# Swapping side chains in an antibody against B9LUV3

The surface this antibody Fv covered on its target, UniProt B9LUV3, was largely helical and rich in acidic side chains, with an arginine among them and loops alongside.

Target: MVSLGLVVARFNDSVTEPMAEAAREAATDRDAVIVDEVSVPGAYDSPLAADRLARRDDVDAVAVVGAIVTGDTDHDHVIASATADKLTQVSLDRDTPVTFGVSGPGMSGAEARERIDKGADAAEAAIDLADELD

Starting antibody: VH: QVQLVQSGAEVKKPGASVKVSCKGSGYTFTKYWMHWVRQAPGQRLEWIGEIYPGDSDTYYNQKFKGRVTLTVDISASTAYMELSSLRSEDTAVYYCARGRWVYHTGSYMDVWGQGTLVTVSS VL: DVVMTQSPLSLPVTPGEPASISCRSSQSLLHKRGNTYLSWYLQKPGQSPQLLIYGISNRFSGVPDRFSGSGSGTDFTLKISRVEAEDVGVYYCMQGTHQPYTFGQGTKVEIK

In silico complex, binder last:
Amino acid sequence: MVSLGLVVARFNDSVTEPMAEAAREAATDRDAVIVDEVSVPGAYDSPLAADRLARRDDVDAVAVVGAIVTGDTDHDHVIASATADKLTQVSLDRDTPVTFGVSGPGMSGAEARERIDKGADAAEAAIDLADELD
Amino acid sequence: QVQLVQSGAEVKKPGASVKVSCKGSGYTFTKYWMHWVRQAPGQRLEWIGEIYPGDSDTYYNQKFKGRVTLTVDISASTAYMELSSLRSEDTAVYYCARGRWVYHTGSYMDVWGQGTLVTVSS
Amino acid sequence: DVVMTQSPLSLPVTPGEPASISCRSSQSLLHKRGNTYLSWYLQKPGQSPQLLIYGISNRFSGVPDRFSGSGSGTDFTLKISRVEAEDVGVYYCMQGTHQPYTFGQGTKVEIK
Repeated sequence: MVSLGLVVARFNDSVTEPMAEAAREAATDRDAVIVDEVSVPGAYDSPLAADRLARRDDVDAVAVVGAIVTGDTDHDHVIASATADKLTQVSLDRDTPVTFGVSGPGMSGAEARERIDKGADAAEAAIDLADELD
Repeated sequence: QVQLVQSGAEVKKPGASVKVSCKGSGYTFTKYWMHWVRQAPGQRLEWIGEIYPGDSDTYYNQKFKGRVTLTVDISASTAYMELSSLRSEDTAVYYCARGRWVYHTGSYMDVWGQGTLVTVSS
Repeated sequence: DVVMTQSPLSLPVTPGEPASISCRSSQSLLHKRGNTYLSWYLQKPGQSPQLLIYGISNRFSGVPDRFSGSGSGTDFTLKISRVEAEDVGVYYCMQGTHQPYTFGQGTKVEIK
């Protein structure tokens, strides 16, 4: 049974709250347990929270869900890239799977809601990695 | 008690605009979607759009693109729908409806306003 | 737009008898991971619509258990196991899988 940490960014909670719900349900469907959740202001703030969770002996993997909504596509791409880079570093430094489910910019209503599944995808990938690399 | 109370009936001429208000009470206004739905006499319900007051995320039925604007006033717990360039076929009862988006069950509208009759006649 | 087609459009019923309303969509309402976003509303005479069923089969709070929903893909059904006088009105299905969200034509249920 995989024990997960979950990090949820609050920015754009019309999207990130459903993404977190999708992640929790994916964990339940896979008989995984979310042992702790950490709420952060935005996706850029997630690497510290992920590091804290990944340091715990009772955490096998971490899933991070967040949204990046653009009024400036270059700025949002920089934030997303920096976040992904630092989350990867946390994963390597802690020898713990860390996955990143992000809803990207420029989406229509239908596209934004279709991307809510990325929360479930992040949780499933974290579980798969924990199982495979154990 | 969760309630949605709408502004009163309006009579407009073609080409005018109308702004309908919807005041929510008894719940956390910023944590639920506000939908707008209309019903012309004898016709089915027609979804106009939705707005999330917490982050102003807004989606429109493309049928109304360019003519409808959804806004909120968080301090007043009030949502607004403005429809411009009115035509006779815009004559309908306009409803606001509070909704949730839930990953497993999608969007549904659990509390409805009383409706606002908008009549467009020359 | 997804077209929602209800049948019958008019349903006279005898109190105490079952009733069944069909709703068919012009395309699949299946969302990723098997979720399907179909809901049912009742509009009683002179009133606003009220939610009955969401997510195909979940009864909204306060809705009697004589109401049940079922279906998948493109074919959905609302059943009333024993119709009561208070159940009269127009029933609408709504799909929330594809924007714009769309409603069926309505089924008028009335007592014989």

Nothing was measured: the complexes were predicted, and effects on binding were computed from them. Numbering ran sequentially along each chain. Antibody residues carry the label heavy or light, and all others are the target's.

## Heavy Y52->N / heavy D57->S / light H31->R

At the start, heavy Y52 lay against D13 and S14, heavy D57 hydrogen-bonded to S14, and light H31 grazed R113 and D117. Predicted affinity decreased slightly, so the start remained the working design. The pose shifted, and light R31 paired with D117 but approached R113, where repulsion may have offset the gain.

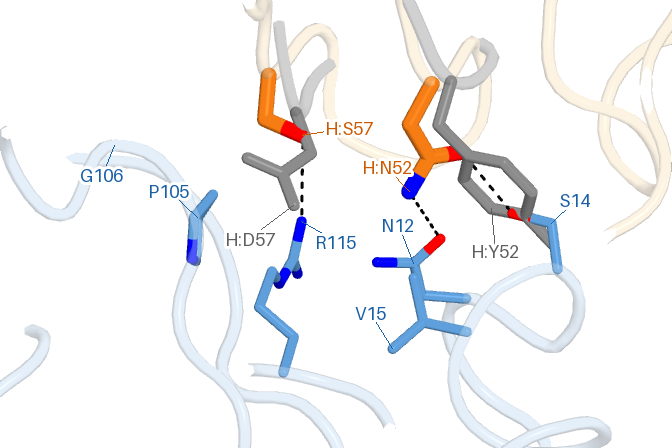
Heavy Y52->N / heavy D57->S near N12, S14 and R115, with the old binder overlaid on the new pose, old side chains gray, new ones orange and target residues blue. Each close-up shows one of several predicted models, with close polar atoms joined by dashes; the text goes by what most predictions agree on, which may be fewer bonds.

## Light H31->Y / light K32->S

Light H31 brushed R113 and D117, while light K32 rested on D117. This candidate scored about the same and was set aside. Its new hydrogen bonds, tyrosine to the R113 backbone and serine to D117, apparently added little.

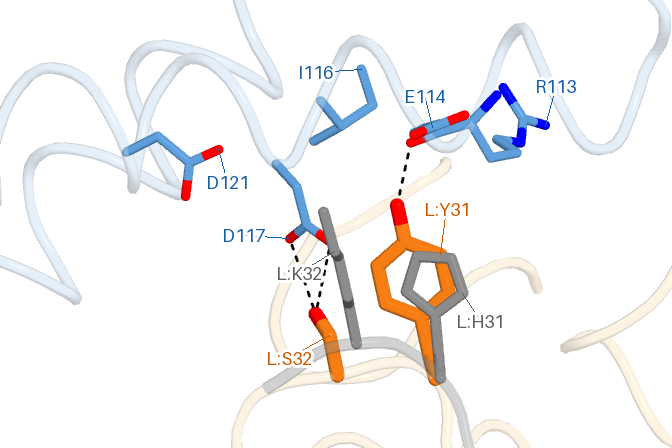
Light H31->Y / light K32->S beside R113 and D117.

## Heavy H104->K / light K32->S / light Q99->Y

Heavy H104 touched E25, light K32 touched D117, and light Q99 scarcely reached A110 and R113. Predicted affinity increased, and all three swaps entered the working design. The lysine stayed against E25, the serine hydrogen-bonded to D117, and the tyrosine covered G109 and R113, hydrogen-bonding to the latter. Better packing or charge matching could have contributed.

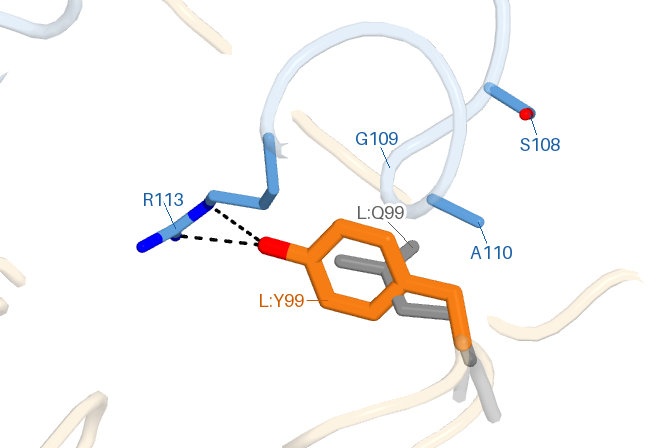
Light Q99->Y beside G109 and R113.

## Heavy D57->F / heavy W101->E / heavy Y103->V

Heavy D57 bonded to S14, heavy W101 sat against P18, R113 and I116, and heavy Y103 spanned E21, A22, I116 and D117. The candidate was far inferior by the score and was dropped. No reliable pose emerged, perhaps because two large rings had left the central hydrophobic patch.

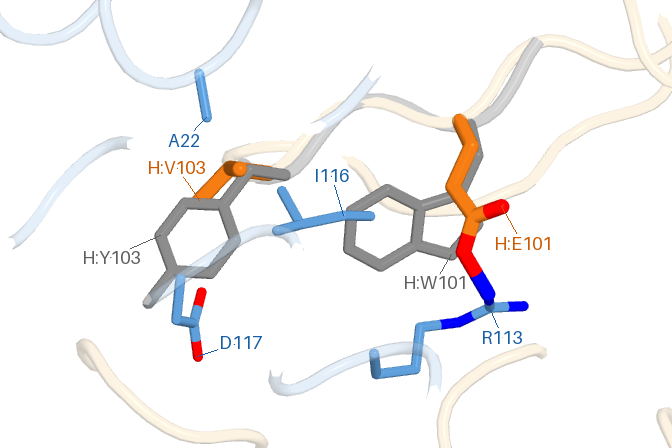
Heavy W101->E / heavy Y103->V near A22, R113 and I116, with the old binder overlaid.

## Heavy D57->E / light H31->Y

Heavy D57 held S14, and light H31 leaned on R113. Predicted affinity hardly moved, and neither swap was kept. The glutamate traded S14 for a salt bridge to R115, while the tyrosine bonded to D117 and the R113 backbone. Gains and losses may have cancelled.

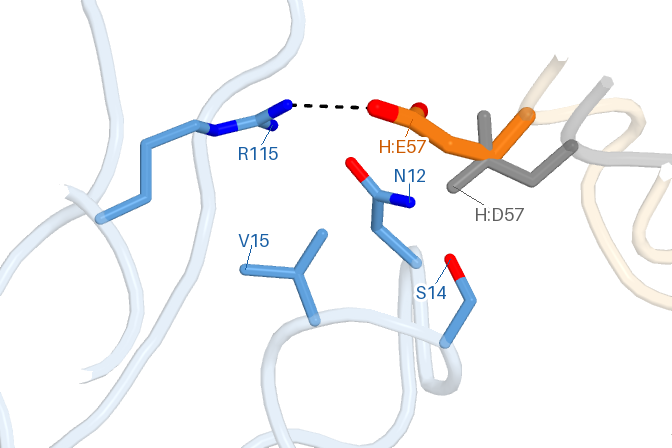
Heavy D57->E near S14 and R115.

## Heavy S107->D / light Y99->Q

Heavy S107 had no stable partner, whereas light Y99 engaged G109 and R113. These swaps were expected to reduce affinity and were discarded. The aspartate formed a salt bridge with R113, but the glutamine retained only G109. The bridge possibly failed to repay contacts lost here and elsewhere.

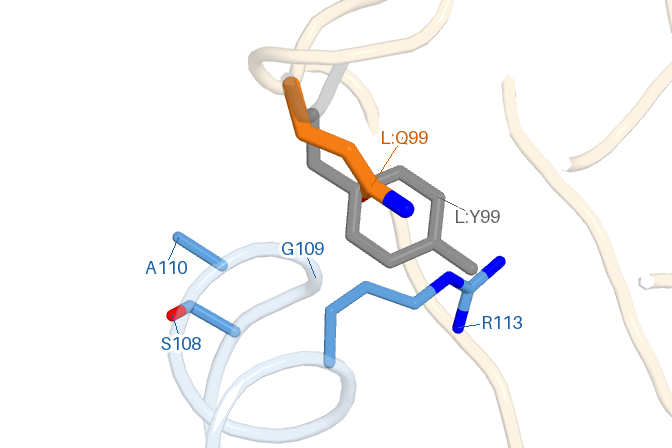
Light Y99->Q beside G109 and R113.

## Heavy W33->Y / heavy W101->H / light R33->L

Heavy W33 covered S14, heavy W101 covered P18, R113 and I116, and light R33 formed salt bridges with D121 and E124. Predicted affinity decreased sharply, and the working design stood. The pose was too uncertain to read, though smaller rings and a lost positive charge were plausible causes.

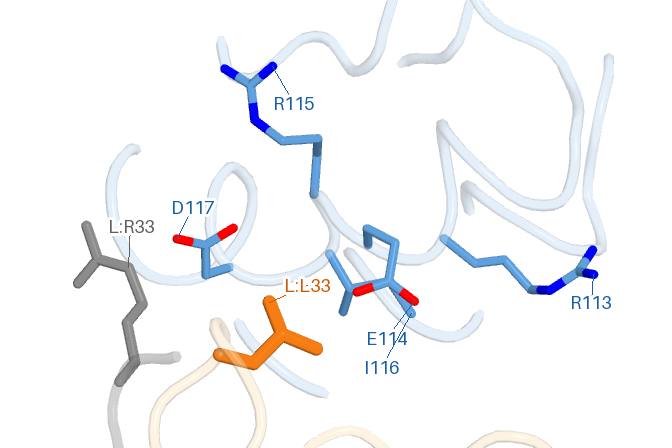
Light R33->L near R113 and D117, with the old binder overlaid.

## Heavy S107->D / light S32->K

Heavy S107 still lacked a partner, and light S32 hydrogen-bonded to D117. The score was essentially level, so nothing was carried forward. The aspartate only skimmed R113. The lysine paired with D121, perhaps merely compensating for the lost hydrogen bond.

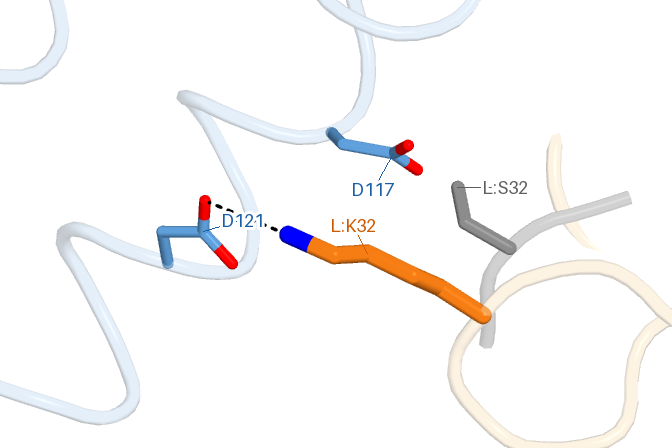
Light S32->K beside D117 and D121.

## Heavy V102->T / light H31->W / light N35->K / light R59->T / light G96->S

Heavy V102 grazed E21, light H31 touched R113, and the other three made no lasting contact. Superior by the score, this candidate became the working design. Light K35 gained a salt bridge to E25, light W31 lay against R113, and the light S96 backbone bonded to R113 as light Y99 released it. Neither threonine added contacts. The new bridge may have helped, but no swap was tested alone.

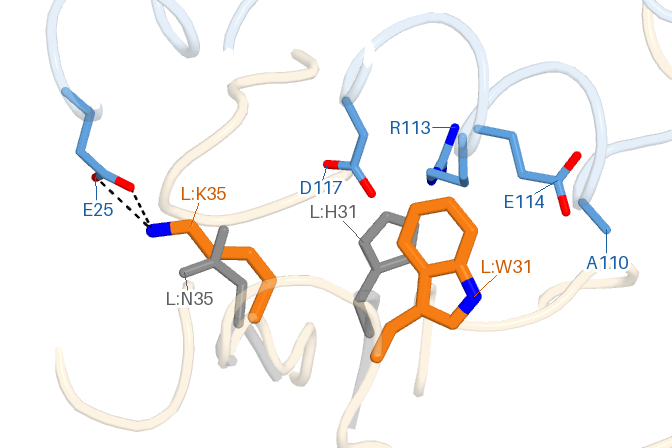
Light H31->W / light N35->K with E25 and R113.

## Heavy D57->Y / heavy R100->Y

Heavy D57 bonded to S14, while heavy R100 had no regular target contact. Predicted affinity decreased, and the pair was rejected. Heavy Y57 reached S14, V15 and the G109 and A110 backbones, and heavy Y100 found no partner. Elsewhere, heavy Y52 lost D13 and light W31 lost R113. These mixed changes did not clearly explain the decline.

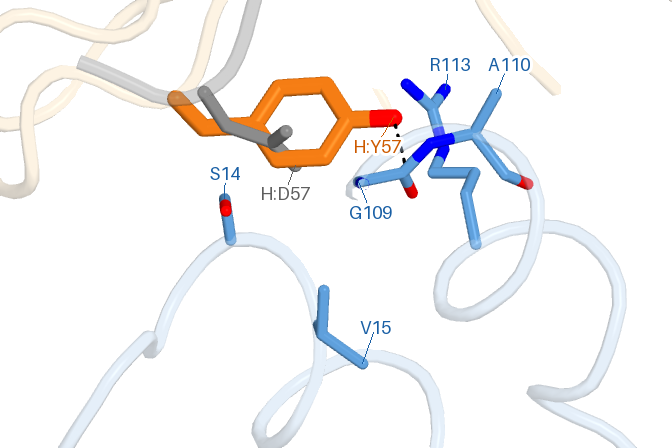
Heavy D57->Y among S14, V15, G109 and A110.

## Heavy D57->N / heavy S107->D / light S32->H

Heavy D57 and light S32 bonded to S14 and D117 respectively, with heavy S107 unengaged. The candidate roughly tied with the working design, which stayed. The asparagine kept the S14 bond, the aspartate paired with R113, and the histidine rested on D117. Light W31 and light S96 let go of R113, suggesting an even trade.

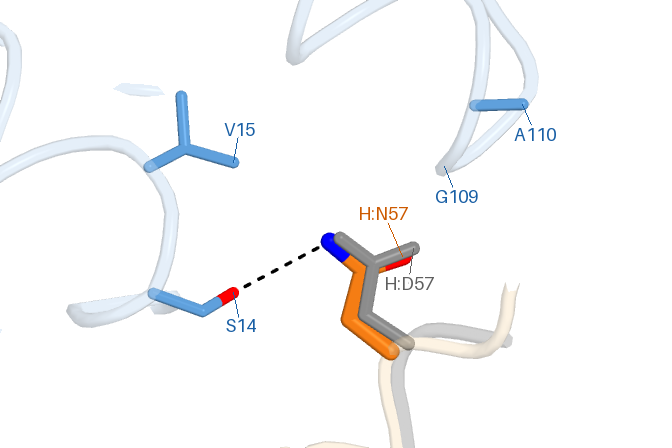
Heavy D57->N near S14 and G109.

## Heavy D55->Y / light Y99->D

Heavy D55 contacted N12 and S14 but sat near the similarly charged D13, and light Y99 touched G109. The pair was expected to enhance affinity slightly and was kept. Heavy Y55 lay over F11 and N12, bonding to the N12 backbone, while light D99 bonded to the A110 backbone. Relief of repulsion may have accompanied the added packing.

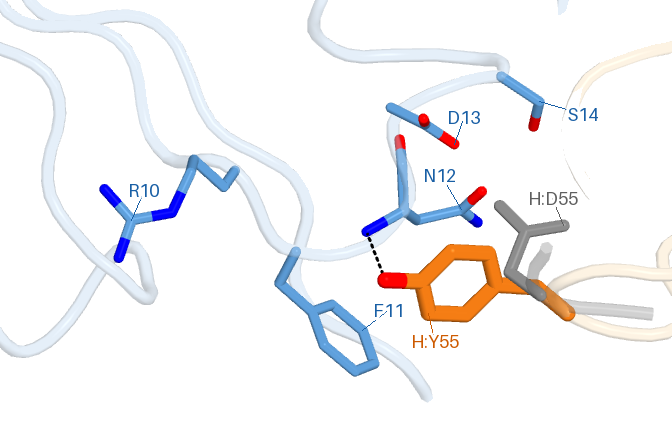
Heavy D55->Y beside F11, N12 and D13.

## Heavy W101->I / light W31->H / light K35->Y

Heavy W101 met P18, R113 and I116, light W31 met R113, E114 and D117, and light K35 paired with E25. A large decrease in predicted affinity ruled this candidate out. It could not be placed reliably, possibly because two broad rings and a salt bridge vanished together.

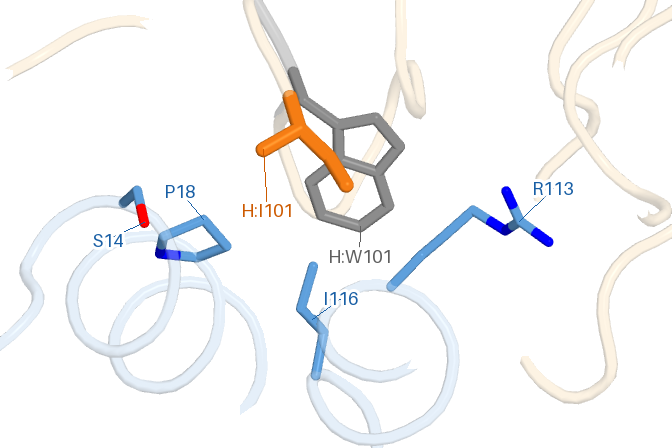
Heavy W101->I near P18, R113 and I116, with the old binder overlaid.

## Heavy W33->E / heavy E50->W

Heavy W33 rested on S14, and heavy E50 formed a salt bridge with R113. Exchanging them proved far inferior by the score, leaving the working design unchanged. The glutamate found no steady partner, the tryptophan met M107, and heavy D57 lost N12 and S14. Ring and charge apparently mattered in their original arrangement.

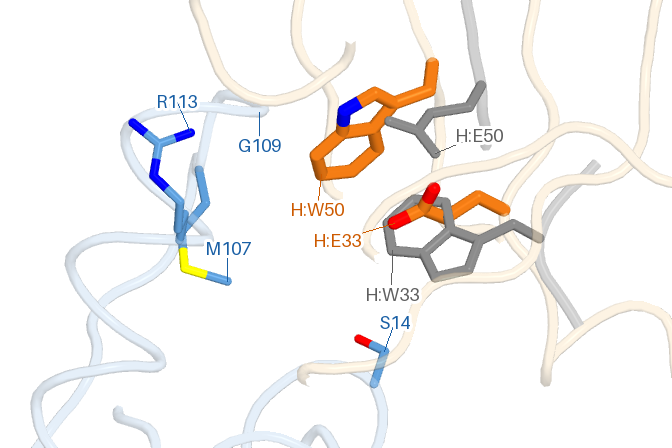
Heavy W33->E / heavy E50->W with S14, M107 and R113.

## The resulting antibody and its target

The best design was the candidate that added heavy D55->Y / light Y99->D. It also carried heavy V102->T / H104->K and light H31->W / K32->S / N35->K / R59->T / G96->S. Its interface was modelled confidently, and it was far superior to the start by the score.

Final antibody: VH: QVQLVQSGAEVKKPGASVKVSCKGSGYTFTKYWMHWVRQAPGQRLEWIGEIYPGYSDTYYNQKFKGRVTLTVDISASTAYMELSSLRSEDTAVYYCARGRWTYKTGSYMDVWGQGTLVTVSS VL: DVVMTQSPLSLPVTPGEPASISCRSSQSLLWSRGKTYLSWYLQKPGQSPQLLIYGISNTFSGVPDRFSGSGSGTDFTLKISRVEAEDVGVYYCMQSTHDPYTFGQGTKVEIK

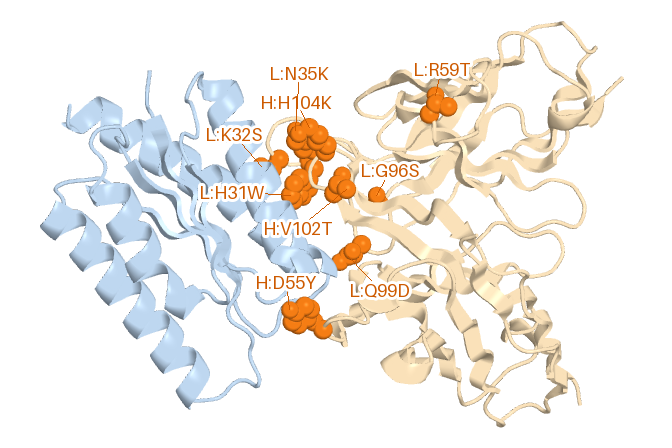
The final complex, with the target pale blue, the antibody pale orange and changed side chains as orange spheres.

So what did this target want? The predictions favored an aromatic core, with heavy W101 and heavy Y103 around I116, heavy W33 on S14 and light W31 against R113. They favored complementary charges around it: heavy K104 and light K35 at E25, light R33 at D117, D121 and E124, and heavy E50 at R113. Near D13, they leaned toward a neutral ring, heavy Y55, over an acid. Light position 32 tolerated several polar side chains, as did heavy position 57, where aromatic rings appeared only in inferior candidates.

The predictions argued most against replacing heavy W101 or heavy W33. Every steep decline involved at least one of them, although always alongside other swaps.